The target is a SUKH-4 family immunity protein from Streptomyces hokutonensis.

Target sequence: MEGFLTTLRYHYAEEYVSVVGDQSAREYLVNRGIPETEGFFAGGVSGDQEKVTTSLGLSLLYIGRADDPRGFFAIGCENGEVYYVMPHATFLANSSPRQFAESLEMYVSVTSDRSIVDDPEAVEGALRSALIGIDPPAIEDSGSLWNDVLSDVMIGIYGDDEEDD

Starting nanobody binder, numbered sequentially along the chain: QVQLVESGGGLVQAGGSLRLSCAASGSTSDIYLIGWYRQAPGKQREVVATSDGWGITNYADSVKGRFTISRDNDKNTVDLQMNNLKPEDTADYYCRAEKALGFFRSRDYWGQGTQVTVSS

Here is the predicted structure of the unmutated complex.
């Protein structure tokens, strides 16, 4: 099993991501890594570089998951895009690992901003505005992953424990 | 909305078998976890068996080897085959489904339950 936790980011081994054809995606996954984000993304590998081929012919490499059994995050081997994969559907998350990492960073930033955190509409608006700047395709399709996240944020569900109640 | 209807409960002698069935209807495409729970008199409700959308099953230790959960996605049913039943399996059995409503948000749906009584 390749990869390990550093301070806040999960890095992938070159041999693990070698099946990803997009060079900039491979370099980002190896050198920069993806932020570990509680409740949203925990980096990891499928032990044998296991690829999942969707019914639409996408060849995907596992890169992590959230806390529950709903689905997992994967990189498109041909295009370097980040997807969220469920048994019955595959959703675009971001156009690249860099944009995914930046989106996760912005998600944490706006959901922990004490000046707006008690106003879900303000948090949703800030996150939506940031995502437009980072990766417009990630929110253009109403069925994308980040639109599901924005819908939850609009009603005050920010993906971690409900402990502040 | 999702509606869950259980069937198959009843009275059975210890050592016997029963098959419970849960039929799901409504908007079922985003159900990612479904299973059986039970509540015996005077006890807290507990998980018996679950099946996720990937086909992975989990069982309470007390029923492993005796109970088998099976899921038929074409019929939107989940069954619990209960073998070698014991008096301590006497309980109300409930079907539960977890449906995704967003990335973080989910909603639980419960059936009304079916009674299983295991006599000595």
């Amino acid at each position: 099993m390749e990869g390990f936790l550093t301070t806040l980011r999960y890095h992938y081994a070159e041999e693990y991501v070698s099946v990803v054809g997009d060079q900039s995606a491979r370099e980002y996954l190896v050198n920069r890594g993806i932020p570990e984000t509680e409740g949203f993304f925990a980096g990891g590998v499928s032990g044998d570089q296991e690829k999942v081929t969707t019914s639409l012919g996408l060849s995907l490499l596992y890169i992590g998951r959230a806390d529950d059994p709903r689905g997992f995050f994967a990189i498109g081997c041909e295009n370097g895009e980040v997807y969220y994969v469920m048994p019955h559907a595959t959703f675009l998350a971001n156009s690249s690992p860099r944009q995914f990492a930046e989106s996760l960073e912005m998600y944490v930033s706006v959901t922990s901003d004490r000046s707006i955190v008690d106003d879900p509409e303000a948090v949703e608006g800030a996150l939506r505005s940031a995502l437009i700047g980072i990766d417009p395709p990630a929110i253009e399709d109403s069925g994308s992953l980040w639109n599901d996240v924005l819908s939850d944020v609009m009603i005050g569900i920010y993906g971690d424990d409900e402990e502040d109640d | 909305q999702v509606q869950l209807v259980e069937s198959g409960g009843g009275l059975v002698q210890a050592g016997g078998s029963l098959r419970l069935s849960c039929a799901a209807s409504g908007s079922t495409s985003d159900i990612y976890l479904i299973g059986w729970y039970r509540q015996a008199p005077g006890k807290q409700r507990e998980v018996v068996a679950t099946s996720d959308g990937w086909g992975i099953t989990n069982y309470a230790d007390s029923v492993k080897g005796r109970f088998t959960i099976s899921r038929d996605n074409d019929k939107n049913t989940v069954d619990l085959q209960m073998n070698n039943l014991k008096p301590e399996d006497t309980a109300d059995y409930y079907c539960r489904a977890e449906k995704a409503l967003g990335f973080f948000r989910s909603r639980d749906y419960w059936g009304q339950g079916t009674q299983v009584t295991v006599s000595s």

All structures here are computed rather than measured, so every effect on binding is a prediction.

Introduced into the starting design, Y32D produces no net change in predicted binding. In CDR1, the binder's Tyr32 rests against the target's Pro69 and Arg70. Aspartate gives up the proline but forms a salt bridge with the arginine, while backbone hydrogen bonds from the binder's Gly102, Phe104 and Arg105 are lost. Gain and losses may cancel, and Tyr32 stays.

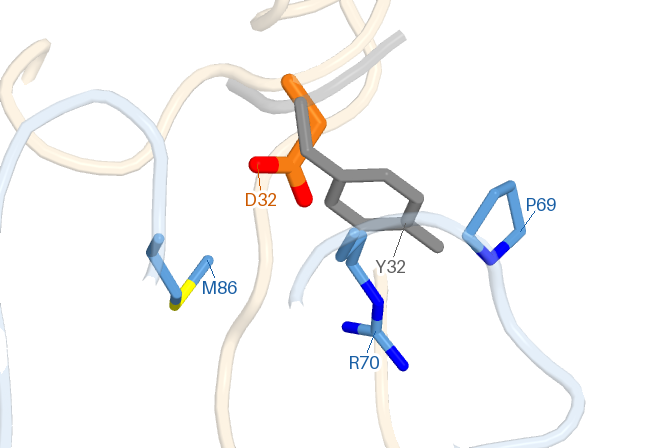
Y32D beside the target's Pro69, Arg70 and Met86, with the old side chain gray, the new one orange and target residues blue. Dashes in these pictures mark polar contacts in a single prediction; the discussion ignores those that don't recur across predictions.

Following D30N+F103G+R105K, the modeled complex is much less stable. The binder's Asp30 has no lasting contact, but in CDR3 its Phe103 sits among the target's Phe40, Phe73, Tyr84, Leu145 and Val149, and its Arg105 pairs with the target's Asp152. The variant cannot be placed reliably. Glycine would leave that hydrophobic pocket empty, a plausible cause, although the swaps are not tested separately.

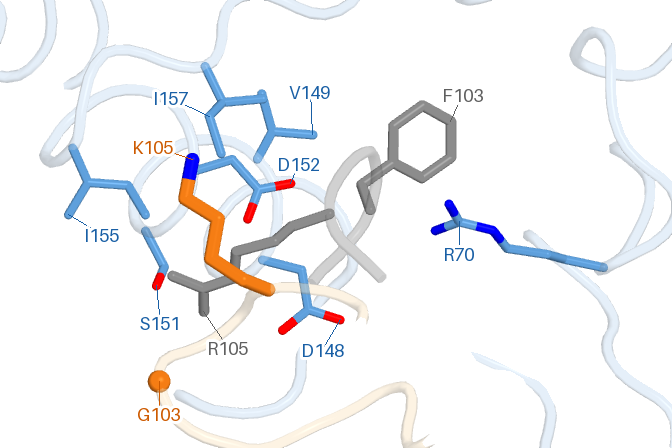
F103G and R105K, overlaid on the earlier pose, near the target's Arg70, Val149, Asp152 and Ile155.

The next trial makes the change F103N+F104P+R105Y, and the predicted outcome is a steep decline. The binder's Phe104 normally touches the target's Phe40 and Tyr107, and its backbone hydrogen-bonds to Arg70 and Asp152 there. Proline lacks an amide hydrogen to donate, asparagine is small and polar for the pocket, and tyrosine cannot form a salt bridge. Any of these could explain why no dependable pose emerges.

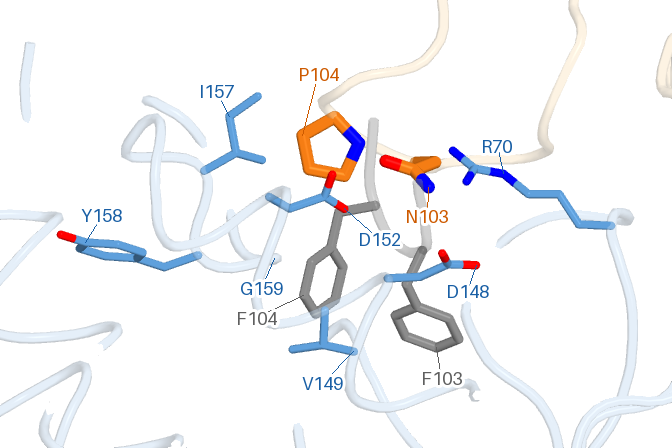
F103N and F104P, overlaid on the earlier pose, near the target's Arg70, Asp148, Val149 and Asp152.

T57P counts as neutral for predicted binding. Neither threonine nor proline at this CDR2 position keeps up contact with the target, which probably explains the indifference. The starting design remains the best design so far.

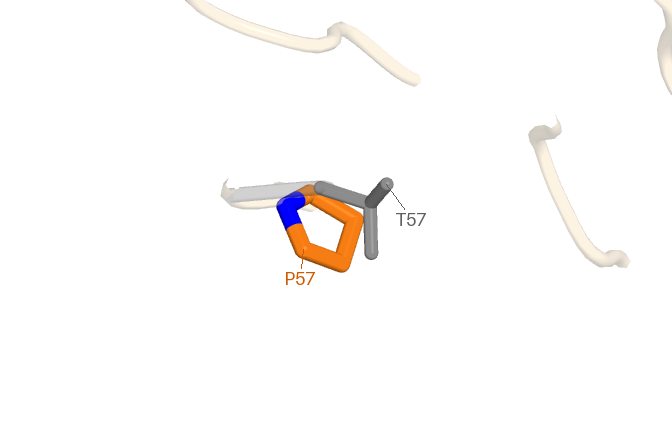
T57P, with no target residue close enough to be drawn.

With F104Q tried alone, binding drops, per the model. Glutamine puts a polar amide where the binder's phenyl ring meets the target's Phe40 and Tyr107. Its own placement is uncertain, but the result suggests that this site prefers a nonpolar side chain.

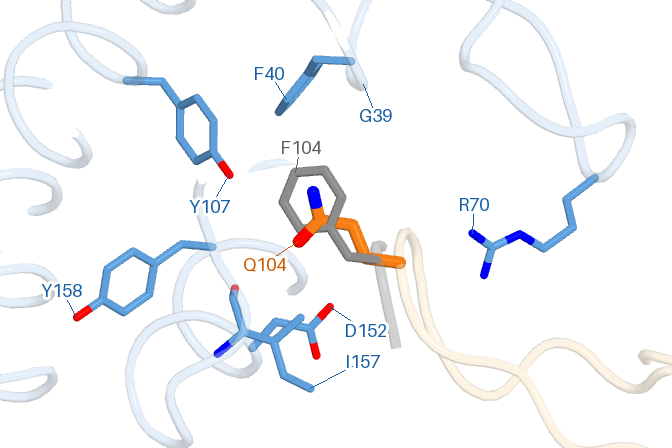
F104Q among the target's Phe40, Arg70, Tyr107, Asp152 and Ile157.

Judged against the best design so far, the W54R variant's predicted hold is far looser. In CDR2, the binder's Trp54 lies against the target's Phe72, Val85, Met86 and Pro87 and hydrogen-bonds to the backbone of its Pro69. Arginine can also donate hydrogen bonds, but it is charged and lacks the broad aromatic face that appears to suit this patch. The model finds no convincing arrangement for it.

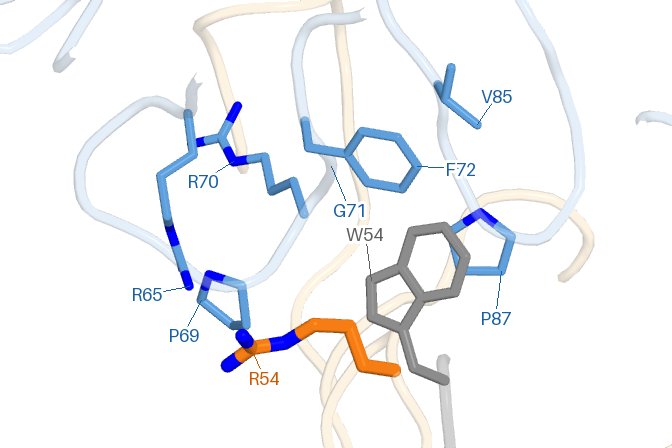
W54R, overlaid on the earlier pose, near the target's Pro69, Phe72, Val85 and Pro87.

Introduced into the best design so far, G102S+F103Y+S106K produces a gain in predicted binding. The binder's Ser102 keeps glycine's backbone bond to the target's Arg70 and adds a hydrogen bond to its Asp152. Tyr103 fills the same target pocket as phenylalanine, now hydrogen-bonding to the backbone of Phe40, while its own backbone trades Asp152 for Asp148 as a partner. The binder's Lys106 forms a salt bridge with the target's Asp68, where serine had no steady contact.

Elsewhere, the binder's Asp52 meets the target's Pro69, and its Phe104 and Arg105 lose backbone bonds to the target's Arg70 and Asp152, respectively. Adding polar partners while preserving the buried ring probably helps, though no single swap can take the credit. All three are carried forward.

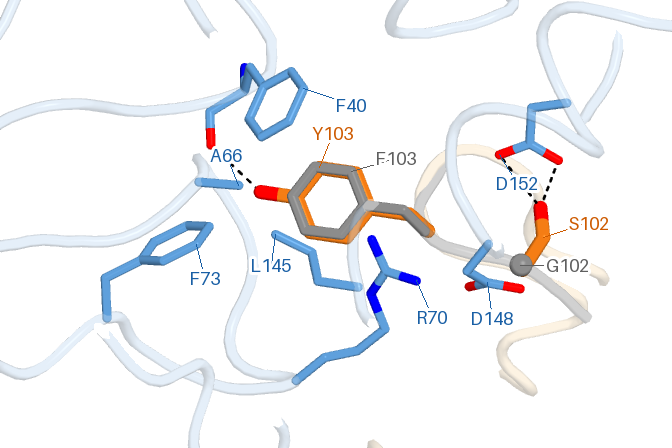
F103Y and G102S with the target's Phe40, Arg70, Phe73, Asp148 and Asp152.

Following G53R, the complex is predicted to be far less stable. The binder's Gly53, next to Trp54, only grazes the target's Pro87, and the variant has no well-defined pose. So slight a contact does not explain the loss. Arginine may crowd the interface, or CDR2 may need glycine's backbone freedom.

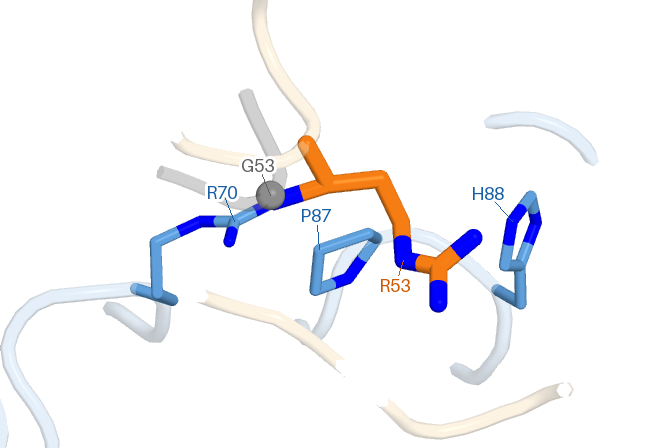
G53R near the target's Arg70, Pro87 and His88.

Another change is made to the binder, S102R+R105H+K106R, and the computed outcome is a severe decline. Arginine is much bulkier than the serine that bonds to the target's Asp152, and histidine, mostly uncharged, is a poor substitute in Arg105's salt bridge to that same residue. Position 106 keeps its charge. With the binding geometry unresolved, the loss cannot be apportioned.

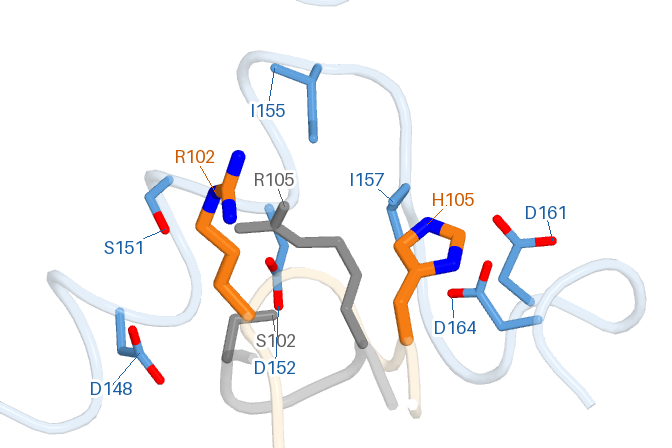
S102R and R105H, overlaid on the earlier pose, near the target's Asp148, Asp152, Ile155 and Ile157.

D52R+Y103W+K106R ranks as a heavy loser for predicted binding. It reverses the binder's charge beside the target's Pro69, enlarges the ring in the pocket and alters the partner of the target's Asp68. Tryptophan may be too large for a space that accepts phenylalanine and tyrosine, but no trustworthy pose or single swap confirms this.

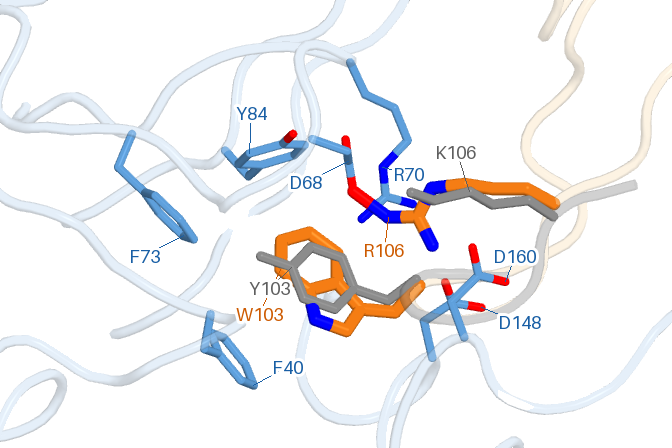
Y103W and K106R with the target's Phe40, Asp68, Phe73 and Tyr84.

When Y103F+R105S+K106S is tried, modeled binding drops. Phenylalanine still fills the pocket but loses the hydrogen bonds to the target's Phe40 and Asp148. The serines give up the salt bridges to the target's Asp152 and Asp68, along with contact with its Ile155 and Ile157. The binder's Ser105 gains a backbone bond to the target's Arg70, and its Phe104 reaches the target's Val149, apparently too little to compensate. The lost interactions seem to matter as a group.

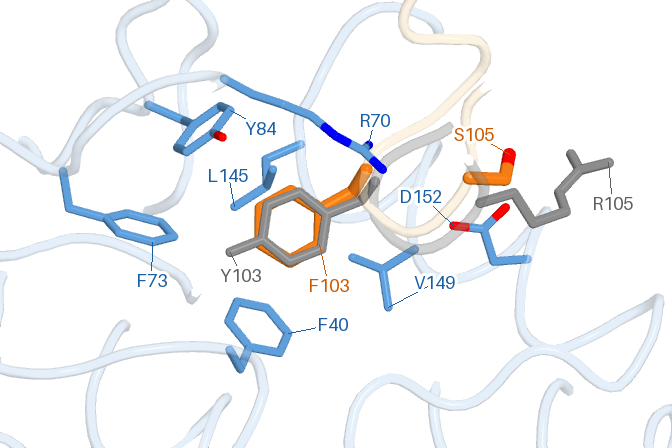
Y103F and R105S with the target's Phe40, Arg70, Tyr84 and Asp152.

Against the best design so far, the Y32S+Y103F+F104G variant is expected to hold much more loosely. The binder loses the rings that meet the target's Pro69 and Tyr107, as well as the hydroxyl at 103, and its position becomes uncertain. Since earlier designs accommodate Asp32 and Phe103, stripping the side chain from 104 is the likeliest cause, though it is not isolated.

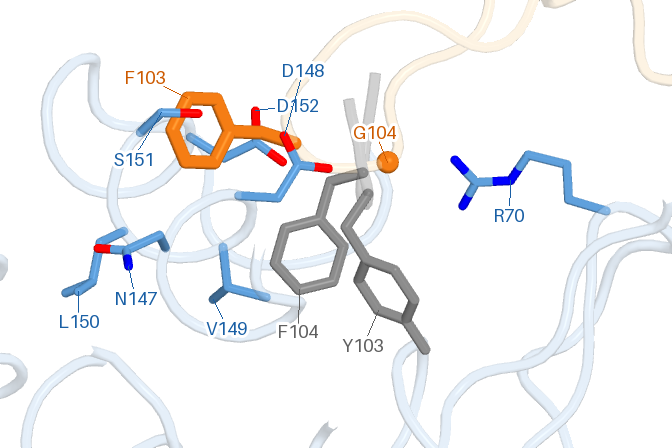
Y103F and F104G, overlaid on the earlier pose, near the target's Arg70, Asp148, Val149 and Asp152.

Introduced on its own, Y103R produces a large loss in predicted binding. The binder's tyrosine is surrounded by the target's Phe40, Phe73, Tyr84, Leu145 and Val149, and the arginine variant finds no secure fit. Burying a charge among these side chains is probably costly, even with the target's Asp148 nearby.

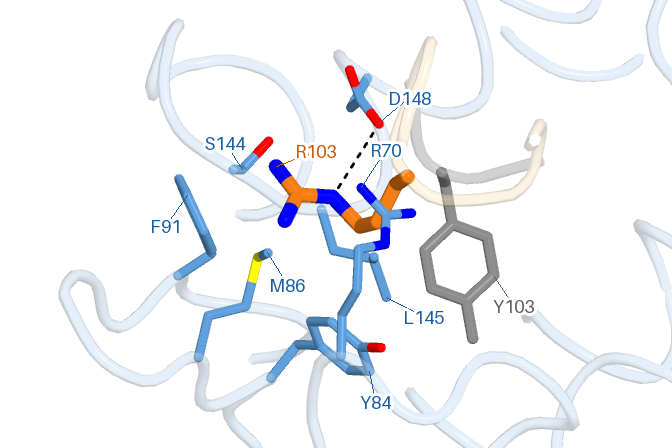
Y103R near the target's Arg70, Tyr84, Leu145 and Asp148.

Following A100P, the modeled complex is about equally stable. This CDR3 position exchanges contact with the target's Arg70 for its Met86, and the binder's Arg105 gains a hydrogen bond to the target's Ser151. Meanwhile, the binder's Tyr32 and Asp52 leave the target's Pro69, and its Ser102 loses the backbone bond to Arg70. The rearrangement seems to balance out, and alanine stays.

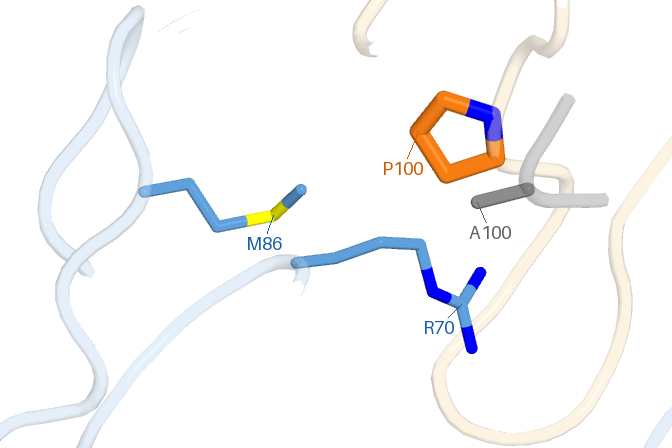
A100P beside the target's Arg70 and Met86.

The binder next receives S102H+F104E+K106N, and the predicted outcome is a sharp decline. Histidine replaces the small serine, asparagine cannot keep the salt bridge to the target's Asp68, and glutamate brings a negative charge to a nonpolar site beside the target's Asp152. Repulsion there would fit the result with glutamine, but the pose is too doubtful to single out a cause.

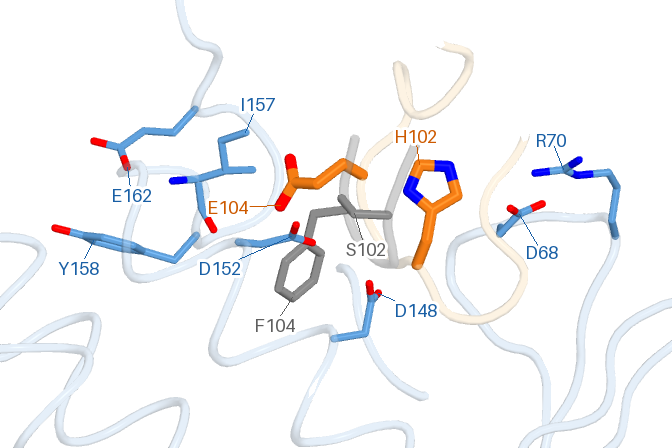
F104E and S102H near the target's Asp68, Arg70, Asp152 and Ile157.

Y32F comes out neutral for computed binding. Phenylalanine rests against the target's Pro69 and Arg70 just as tyrosine does, so the hydroxyl appears dispensable. The binder keeps Tyr32.

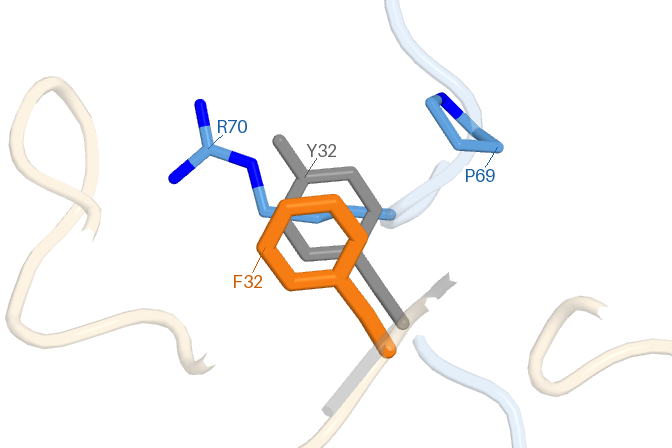
Y32F beside the target's Pro69 and Arg70.

With F104L tried, binding rises, according to the model. Leucine keeps phenylalanine's contacts with the target's Tyr107 and Asp152, including the backbone bond to the latter, and trades the target's Phe40 and Gly159 for its Ile157. The binder's Tyr32 also reaches the target's Asp68, while its Arg105 loses touch with the target's Ile155. Taken with the glutamine result, this suggests that the site needs hydrophobic character rather than a ring, and that a branched chain fits better. The swap is kept.

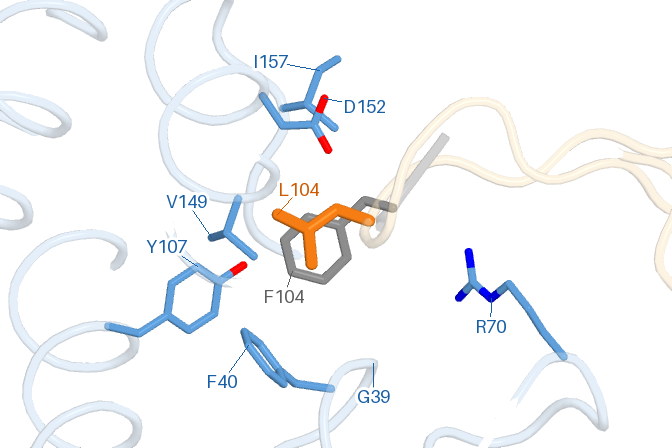
F104L among the target's Phe40, Tyr107, Asp152 and Ile157.

The best design overall carries G102S+F103Y+F104L+S106K. It is predicted to bind far better than the starting design, with moderate confidence in the modeled interface.

Final sequence: QVQLVESGGGLVQAGGSLRLSCAASGSTSDIYLIGWYRQAPGKQREVVATSDGWGITNYADSVKGRFTISRDNDKNTVDLQMNNLKPEDTADYYCRAEKALSYLRKRDYWGQGTQVTVSS

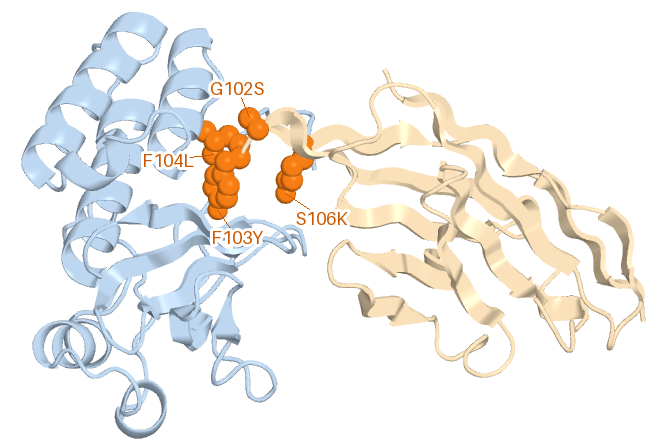
The final complex, with the target pale blue, the binder pale orange and the side chains that differ from the start as orange spheres.

The predictions favor a binder whose interface rests on CDR3 positions 102 to 106 and on Trp54 in CDR2. Position 103 calls for a six-membered aromatic ring in the pocket formed by the target's Phe40, Phe73, Tyr84, Leu145 and Val149, with tyrosine adding a hydrogen bond. Position 104 does best with leucine against the target's Tyr107 and Ile157, and position 54 with tryptophan over the target's Phe72 and Val85 to Pro87. Around these, the favored combination has the binder's Ser102 and Arg105 engaging the target's Asp152, and its Lys106 pairing with the target's Asp68, although their individual contributions remain unresolved.

The binder's positions 32, 57 and 100 tolerate the single swaps tried, without predicted benefit. The models argue against arginine at 53, 54 or 103, against a polar side chain at 104, and against combinations that empty the hydrophobic sites or remove the salt bridges together. Positive charge appears useful where it meets a target aspartate at the rim, and harmful where it displaces a ring from a nonpolar surface.